# Mutating a nanobody against a RelE/ParE family toxin

The target is a RelE/ParE family toxin from a type II toxin-antitoxin system of Caulobacteraceae, possibly just one domain of it. The site is a largely helical surface with neighbouring strands and loops.

Target sequence: MAGEIRVRIVKWTTPAQQSAERFLDLLLGLNSLAAKRASEEIQAATRRLVYMPTPGRASQRWPGARELSLVRWKKLIVFKILPDRISVIAFLDARQDLDVIDLSEV

Starting nanobody: QVQLQESGGGLVQPGGSLRLSCAASGSVSSLSGMGWYRQAPGKQRELVAAILNDGVTNYADSVKGRFTISRDNAKNTVYLQMNSLKPEDTAVYYCTAADLHALYRYWGQGTQVTVSS

This is the structural model for those sequences.
Amino acid sequence: MAGEIRVRIVKWTTPAQQSAERFLDLLLGLNSLAAKRASEEIQAATRRLVYMPTPGRASQRWPGARELSLVRWKKLIVFKILPDRISVIAFLDARQDLDVIDLSEV
Amino acid sequence: QVQLQESGGGLVQPGGSLRLSCAASGSVSSLSGMGWYRQAPGKQRELVAAILNDGVTNYADSVKGRFTISRDNAKNTVYLQMNSLKPEDTAVYYCTAADLHALYRYWGQGTQVTVSS
């Protein structure tokens, strides 16, 4: 019996993509090697979302969402697993006040 | 709200040295890195040197081996030691600071460095 592999597409919401782009642009303005490394780590995290059956951890703050930490950069990738895709809904700083951020309608 | 104050610019002969200082004040605990840009007349503003909070430094190729960036974390101050100065180093030097967590960048007012024979 042959197994069927379903490939989920990862889509970033516009606010999540803009946050990641601004982070990389600011970092590039200080250190281009650091920016390249950070971009590679974000891309690697995105690949893990596609290939892992249960990527990240369930979010206690945002029910229905999951979280993946980029520990080196103190960043948090927040995403939802949907029937047809993985939706990255936020790219946040783990040090900010996360309890005031409302992602319920994203 | 971070304010950046540069000092140490001036007129120097080729081969001379200057040390720039940039003191950061205000909400400085959130800063992730600091550095120096410069802008010569008719040219685009360019990175000179930067230092991240973990101590990692970065230099423009044109200044490697001649300029050294350092930071005093207790004083929230970065320094740029500029040795073997050339006329091509003539520019307004701007201190910059970035908060990579809040996604903001701050700029100082600039200090003139003139290297003239």
């Amino acid at each position: 019996m042959a197994g069927e592999i379903r490939v989920r597409i990862v889509k970033w919401t516009t606010p999540a993509q803009q946050s990641a782009e601004r982070f990389l642009d600011l970092l590039l303005g200080l250190n281009s090697l650091a920016a390249k490394r950070a971009s590679e780590e974000i891309q690697a995290a995105t690949r893990r979302l596609v290939y892992m059956p249960t990527p990240g951890r369930a979010s206690q703050r945002w029910p229905g969402a999951r979280e993946l930490s980029l520990v080196r950069w103190k960043k948090l990738i927040v995403f939802k697993i949907l029937p047809d895709r993985i939706s990255v809904i936020a790219f946040l700083d783990a040090r900010q006040d996360l309890d005031v951020i409302d992602l319920s309608e994203v | 709200q971070v304010q950046l104050q540069e000092s140490g610019g001036g007129l120097v002969q080729p081969g001379g040295s200057l040390r720039l200082s940039c003191a950061a004040s205000g909400s400085v605990s959130s800063l992730s890195g600091m550095g120096w840009y410069r802008q010569a007349p008719g040219k685009q503003r360019e990175l000179v040197a930067a230092i991240l909070n973990d101590g990692v430094t970065n230099y423009a190729d044109s200044v490697k081996g001649r300029f050294t960036i350092s930071r005093d974390n207790a004083k929230n101050t970065v320094y740029l030691q500029m040795n073997s100065l050339k006329p091509e180093d003539t520019a307004v030097y701007y201190c910059t600071a970035a908060d990579l967590h809040a996604l903001y960048r701050y700029w100082g007012q600039g200090t003139q460095v003139t290297v003239s024979s």

Numbering runs sequentially along each chain, not by an antibody scheme. All structures and binding outcomes here come from computation, not experiment.

Mutations are always in the binder. Each variant is built on and compared with the reference, the best design so far, and its mutations carry forward only if it becomes the new reference.

## L100S + R105I

In CDR3, Leu100 packs against target Phe23, Leu26 and Leu27, and its backbone hydrogen-bonds to Lys75. Arg105 rests on target Leu26 and bonds to its backbone. What do serine and isoleucine do here?

Predicted affinity decreases sharply, and no reliable pose emerges. Serine probably leaves the hydrophobic patch uncovered, while isoleucine cannot make arginine's side-chain hydrogen bond.

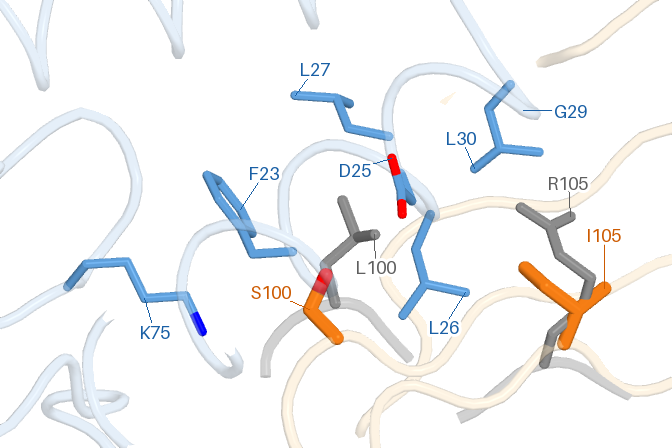
L100S + R105I overlaid on the earlier pose near target Phe23, Leu26 and Leu27, with old side chains gray, new ones orange and target residues blue. Only one of the repeated predictions is pictured each time, with dashes for its possible hydrogen bonds; the text counts only contacts that most of the models share.

## L52N + L100P

Leu52 in CDR2 lies against target Leu27 and Leu30, adjoining the patch under Leu100. How do asparagine and proline compare with these leucines?

The pair brings a large decrease in predicted affinity, with no convincing complex. Asparagine is a polar partner for an oily surface, and proline restricts the CDR3 backbone, so either could be responsible.

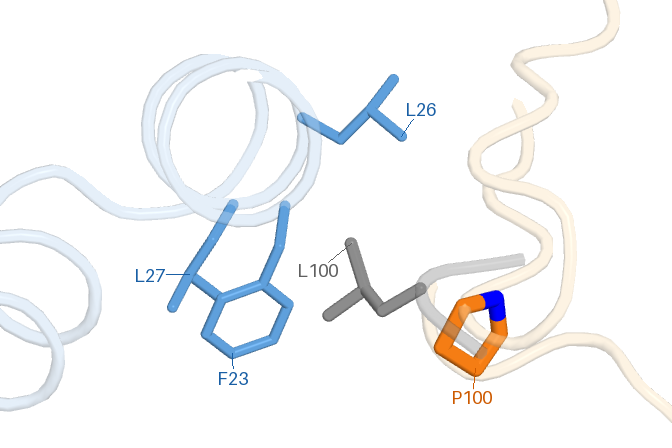
L100P overlaid on the earlier pose beside target Phe23, Leu26 and Leu27.

## S32D + H101M

Binder Ser32 in CDR1 has no lasting target contact. His101 in CDR3 packs and hydrogen-bonds with target Asp93 and Arg95. What follows from aspartate and methionine?

Predicted affinity increases greatly, making this the reference. Asp32 forms a salt bridge with target Arg95. Met101 gives up the hydrogen bonds but lies along Asp93, Arg95 and Gln96. Charge pairing and flexible packing plausibly outweigh the losses, which include Ala98's packing against target Leu30 and Leu100's against Leu27. Neither mutation can take sole credit.

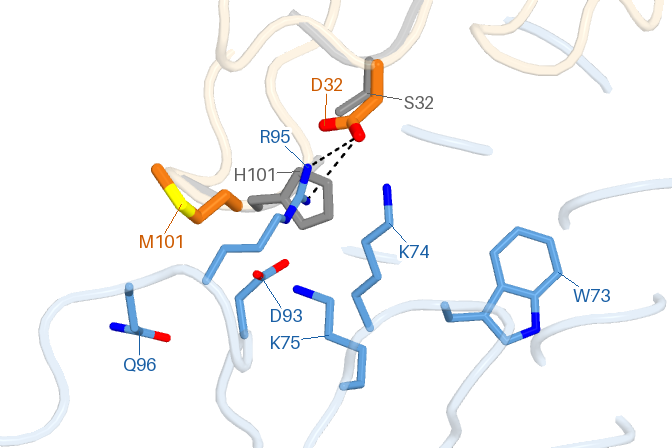
S32D + H101M with target Asp93, Arg95 and Gln96.

## D32E + L52K

Asp32 pairs with target Arg95, and Leu52 covers target Leu27 and Leu30. What is the effect of a longer acid and a lysine?

A steep decrease in predicted affinity follows, leaving the binder without a dependable pose. Lysine would put a charge against hydrophobic residues, and glutamate's extra carbon may misalign the salt bridge.

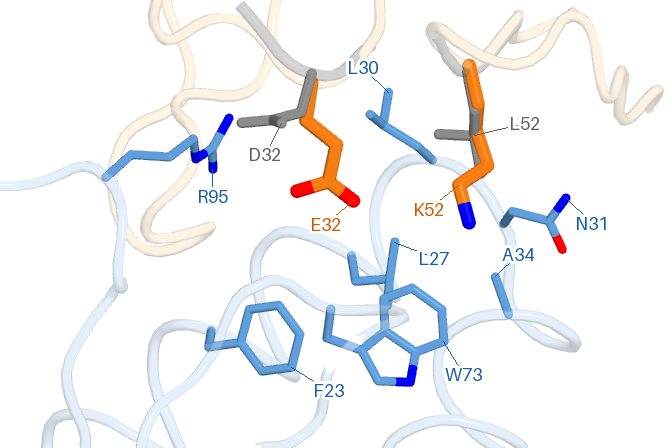
D32E + L52K overlaid on the earlier pose near target Leu27, Leu30 and Arg95.

## G33F + L103V

Gly33 in CDR1 grazes target Leu30. Leu103 in CDR3 packs among target Ser19, Arg22, Phe23 and Leu26, with a backbone hydrogen bond to Arg22. How does enlarging one and shortening the other play out?

Predicted affinity decreases heavily, and the placement is uncertain. Phenylalanine may not fit where glycine sits, and valine may fall short of the surface leucine reaches.

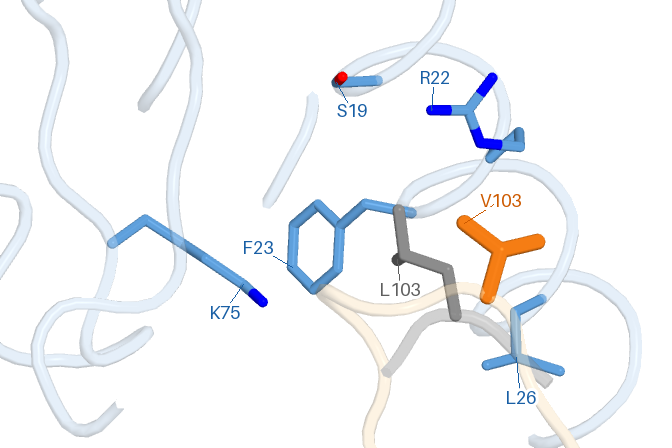
L103V with target Ser19, Arg22, Phe23 and Leu26.

## G33K + Y104L

Gly33 only brushes target Leu30, as Tyr104 in CDR3 does target Arg22 and Leu26. What do lysine and leucine make of these light contacts?

No credible pose is found, and predicted affinity decreases sharply. As with phenylalanine, crowding at position 33 is a possible cause, though the leucine's share is unknown.

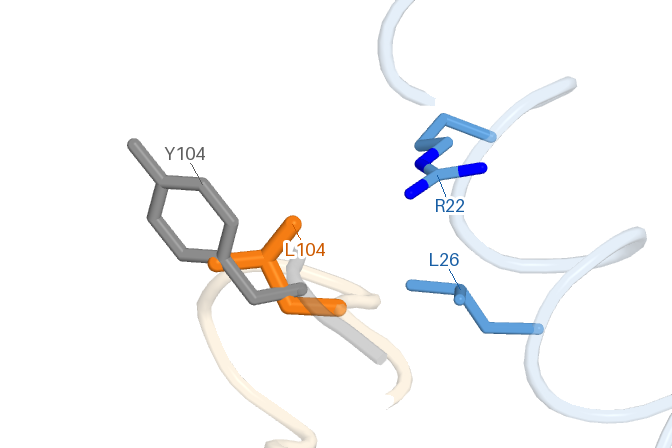
Y104L overlaid on the earlier pose beside target Arg22 and Leu26.

## L103M + R105L

Leu103 sits against the target helix from Ser19 to Leu26, and Arg105 hydrogen-bonds to the backbone of Leu26. How does the interface respond to methionine and leucine?

The result is a large decrease in predicted affinity, without a settled pose. Methionine keeps the hydrophobicity but not the branched shape, and leucine lacks arginine's polar tip. Either difference may matter.

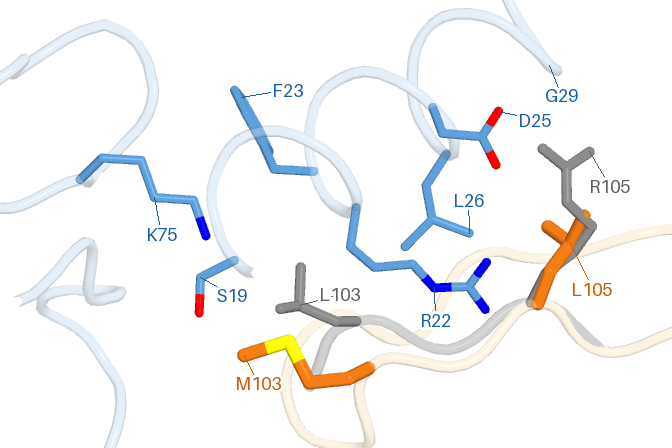
L103M + R105L overlaid on the earlier pose near target Arg22, Phe23 and Leu26.

## D32S + V56S

Asp32 holds the salt bridge to target Arg95, while Val56 in CDR2 skims target Asn31. What happens with serine at both positions?

Predicted affinity decreases strongly, and the complex cannot be placed reliably. Losing the salt bridge is the likelier cause, since Val56 makes so little contact.

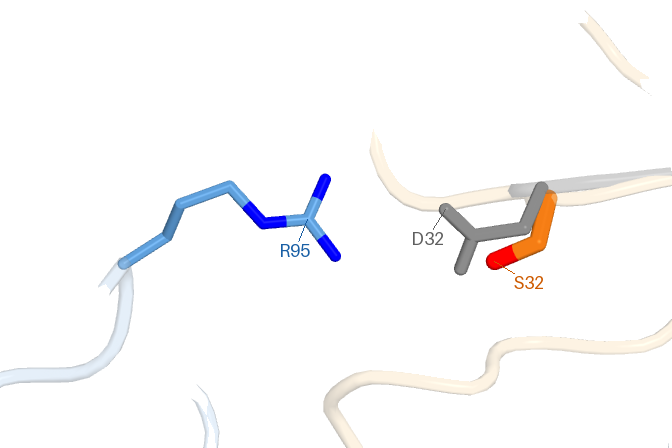
D32S with target Arg95.

## L31I + A102L

Neither binder Leu31 in CDR1 nor Ala102 in CDR3 touches the target consistently. What comes of isoleucine and leucine there?

Predicted affinity increases, and both mutations enter the reference. Neither new side chain makes a steady contact, so the contacts do not explain the gain. An effect on loop shape is conceivable.

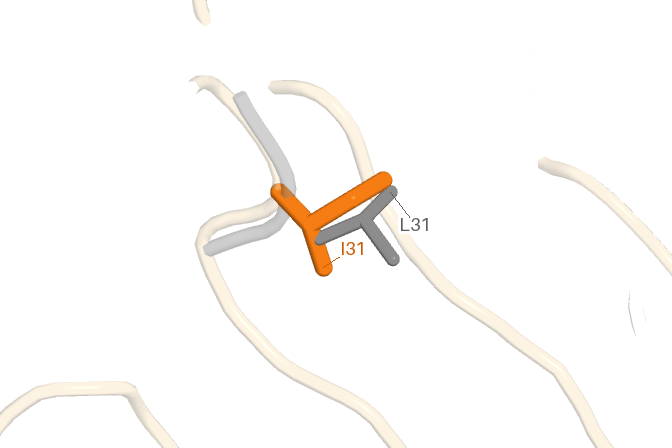
L31I, with no target residue near enough to draw.

## S30Q + G33I

Binder Ser30 in CDR1 lightly touches target Arg95, and Gly33 sits at the edge of target Leu30. How do glutamine and isoleucine fare?

Predicted affinity decreases steeply, with no trustworthy pose. Aromatic, charged and aliphatic replacements for Gly33 now share this result. That suggests a need for glycine's size or flexibility, although each comes with another mutation.

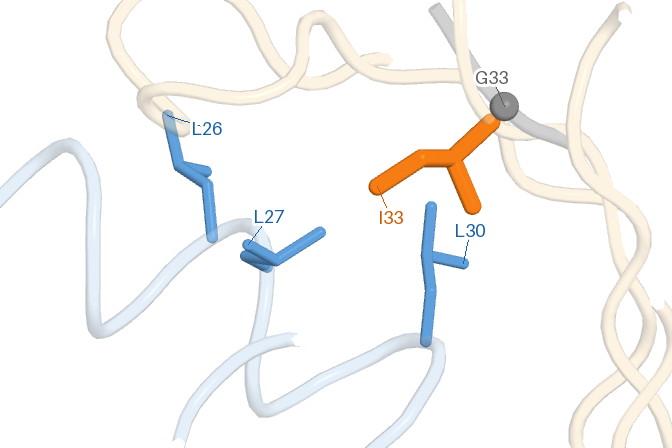
G33I overlaid on the earlier pose near target Leu26, Leu27 and Leu30.

## S30Y + G35F

Binder Ser30 has marginal contact with target Arg95, as does Gly35 in CDR1 with target Leu30. What do aromatic rings do at these positions?

They bring a large decrease in predicted affinity and no well-defined complex. A ring at position 35 may take up room that target Leu30 needs, though tyrosine could also disturb CDR1.

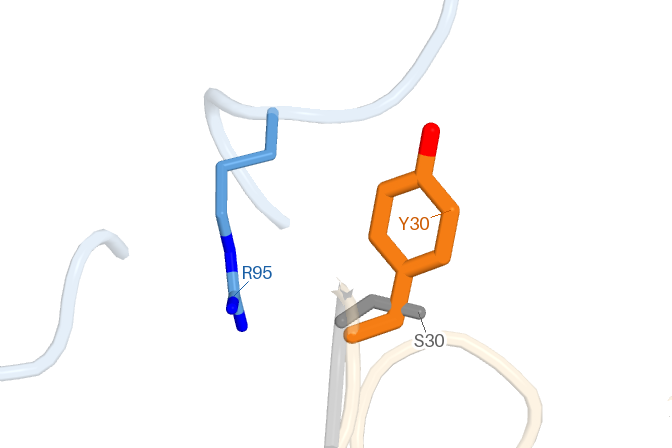
S30Y overlaid on the earlier pose beside target Arg95.

## V56S + Y104E

Val56 skims target Asn31, and Tyr104 brushes target Arg22 and Leu26. What is the effect of serine and glutamate?

Predicted affinity increases, so this variant becomes the reference. Both contacts stay slight and do not account for the gain. Polar groups may suit these edge positions, and glutamate may complement Arg22's charge, although no salt bridge appears. Ser56's presence here also points to D32S as the problem in the earlier serine pair.

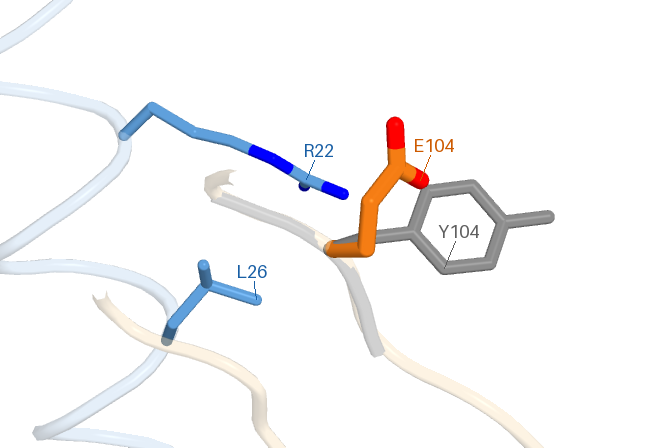
Y104E with target Arg22 and Leu26.

## N58D + L102G

Asn58 in CDR2 hydrogen-bonds to the backbone of target Leu30 and packs against Asn31. Leu102 has no steady contact. Where do aspartate and glycine lead?

Predicted affinity decreases. Asp58 still meets target Asn31, but its hydrogen bond shifts to the backbone of target Ser32, while binder Ala98 regains its packing against Leu30. Aspartate lacks the amide donor that probably holds Leu30's carbonyl. Gly102, still out of contact, may loosen CDR3.

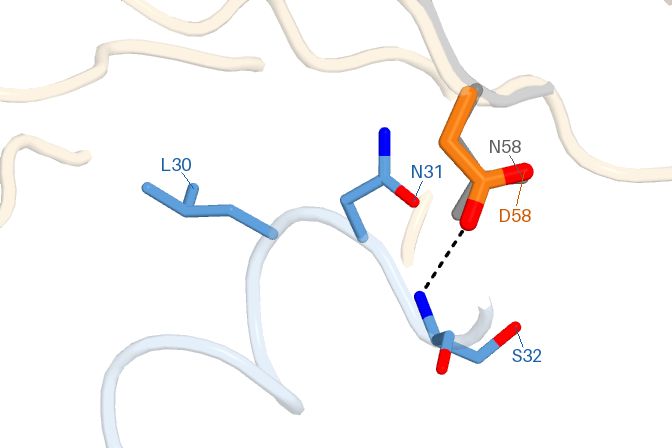
N58D with target Leu30, Asn31 and Ser32.

## G35Q + L103A

Gly35 borders target Leu30, and Leu103 nestles among target Ser19, Arg22, Phe23 and Leu26. What changes with glutamine and alanine?

Predicted affinity decreases greatly, and no firm pose remains. Alanine probably leaves a gap against the helix, while glutamine adds polar bulk beside a hydrophobic residue.

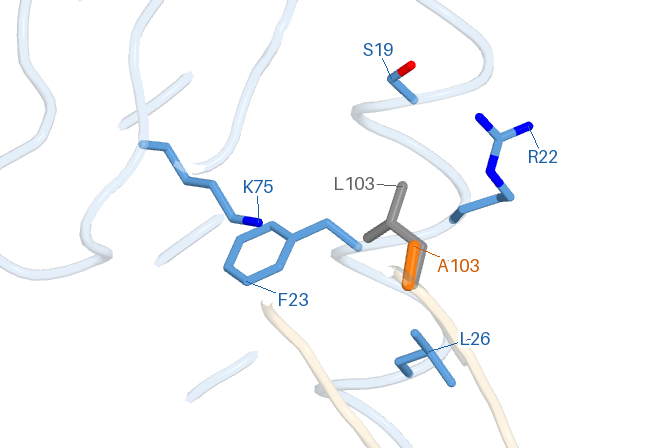
L103A with target Ser19, Arg22, Phe23 and Leu26.

## A50V + E104M

Ala50 in CDR2 packs against target Leu30, and Glu104 lies loosely by target Arg22 and Leu26. How do valine and methionine compare?

There is a large decrease in predicted affinity. Val50 still meets Leu30, and Met104 makes only glancing contact. Binder Ala98 gains packing with Leu30, and Leu100 with Leu27 and Leu30. However, framework Tyr37 loses its hydrogen bond to the backbone of target Gly29, Leu52 leaves Leu27, and Asn58 leaves Asn31. Valine's bulk may shift the helix in its seat, and removing the acid may cost something too.

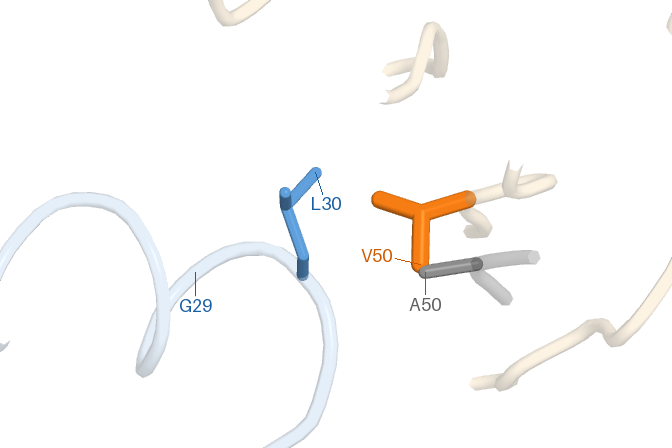
A50V with target Gly29 and Leu30.

## A98F + D99V

In CDR3, Ala98 just reaches target Leu30, and Asp99 grazes target Leu26. What do phenylalanine and valine bring?

Predicted affinity decreases sharply, with no clear pose. The ring may crowd Leu30, or the loop may depend on Asp99 for its shape.

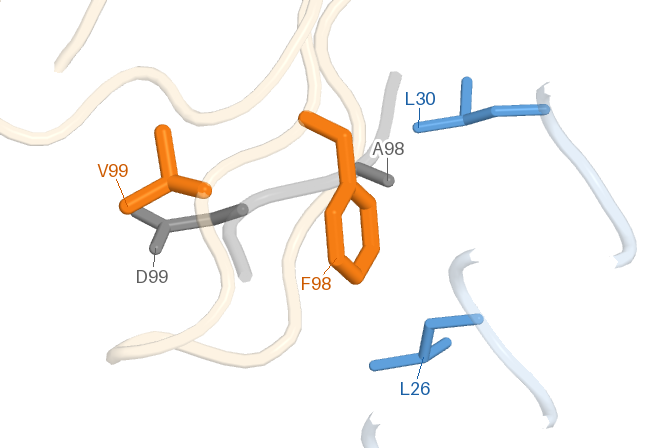
A98F + D99V with target Leu26 and Leu30.

## M101Y + L103Y

Met101 lies along target Asp93, Arg95 and Gln96. Leu103 packs against the helix and bonds through its backbone to target Arg22. What does tyrosine do at both?

The pair causes a steep decrease in predicted affinity. Tyr101 keeps Asp93 and Gln96 but loses Arg95. Tyr103 keeps leucine's packing partners but not the backbone hydrogen bond, and binder Ala98 gains packing with target Leu30. The rigid rings probably displace CDR3.

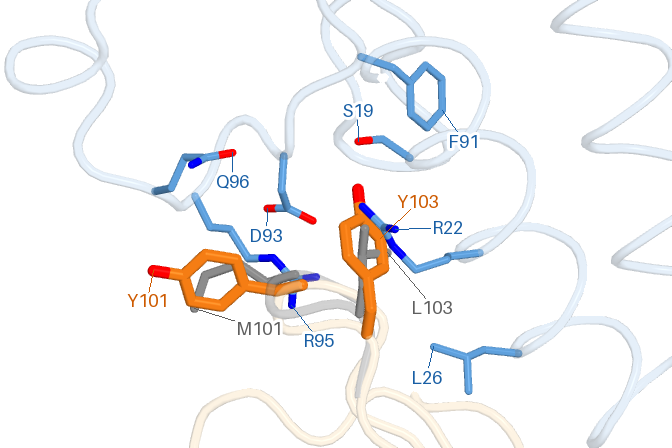
M101Y + L103Y with target Arg22, Leu26, Asp93, Arg95 and Gln96.

## D32E + G35D

Asp32 pairs with target Arg95, and Gly35 flanks target Leu30. What results from glutamate and aspartate?

Predicted affinity decreases heavily, and the pose is unresolved. Aspartate would put charge and bulk beside Leu30. Glutamate may also be too long at position 32, but both variants containing it carry another plausible cause.

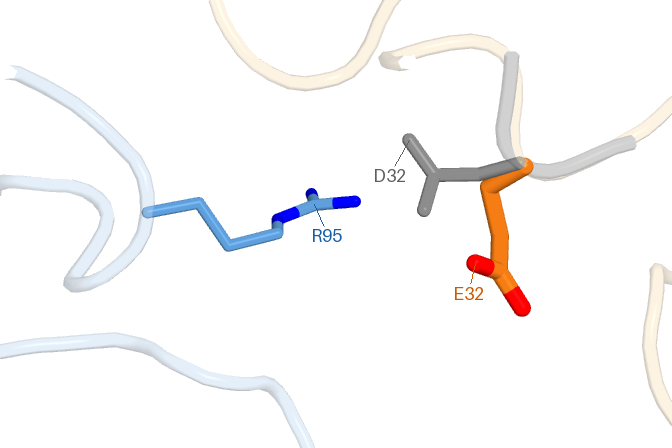
D32E overlaid on the earlier pose beside target Arg95.

## The final design and what the target wants

The best design carries L31I + S32D + V56S + H101M + A102L + Y104E. Its modelled interface is confident, and its predicted affinity is far above the starting nanobody's.

Final sequence: QVQLQESGGGLVQPGGSLRLSCAASGSVSSIDGMGWYRQAPGKQRELVAAILNDGSTNYADSVKGRFTISRDNAKNTVYLQMNSLKPEDTAVYYCTAADLMLLERYWGQGTQVTVSS

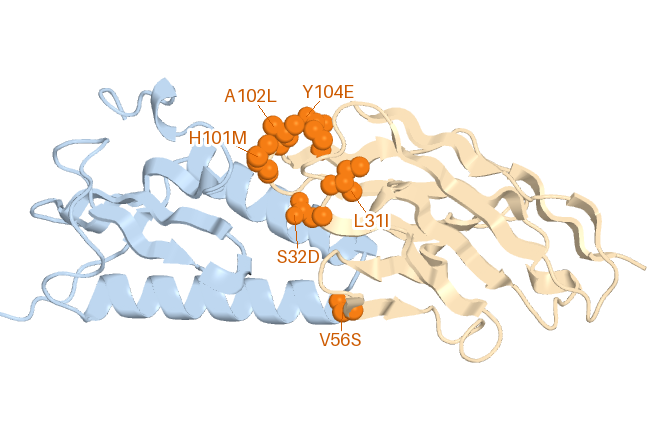
The whole final complex, with the target pale blue, the binder pale orange and side chains that differ from the start as orange spheres.

Because mutations come in pairs, preferences at single positions are inferences. The predictions favor close hydrophobic cover of the target helix: binder Leu100 on Phe23 and Leu26, Leu103 among Ser19, Arg22, Phe23 and Leu26, Leu52 on Leu27 and Leu30, and a small Ala50 on Leu30. Binder Arg105 adds packing against Leu26.

Around this core, they favor keeping the hydrogen bonds from binder Tyr37 and Asn58 to the backbone of target Gly29 and Leu30, and from the backbone of Leu100 and Leu103 to target Lys75 and Arg22. Target Arg95 is best served by a short acid at binder position 32 together with a flexible methionine at 101. Ile31 with Leu102, and polar Ser56 with Glu104, are also favored despite making little or no contact.

The predictions argue against polar replacements for the interface leucines, reshaping Leu103, and adding bulk at binder Gly33, Gly35, Ala50 or Ala98. A small residue beside target Leu30 may be providing the room that the helix needs.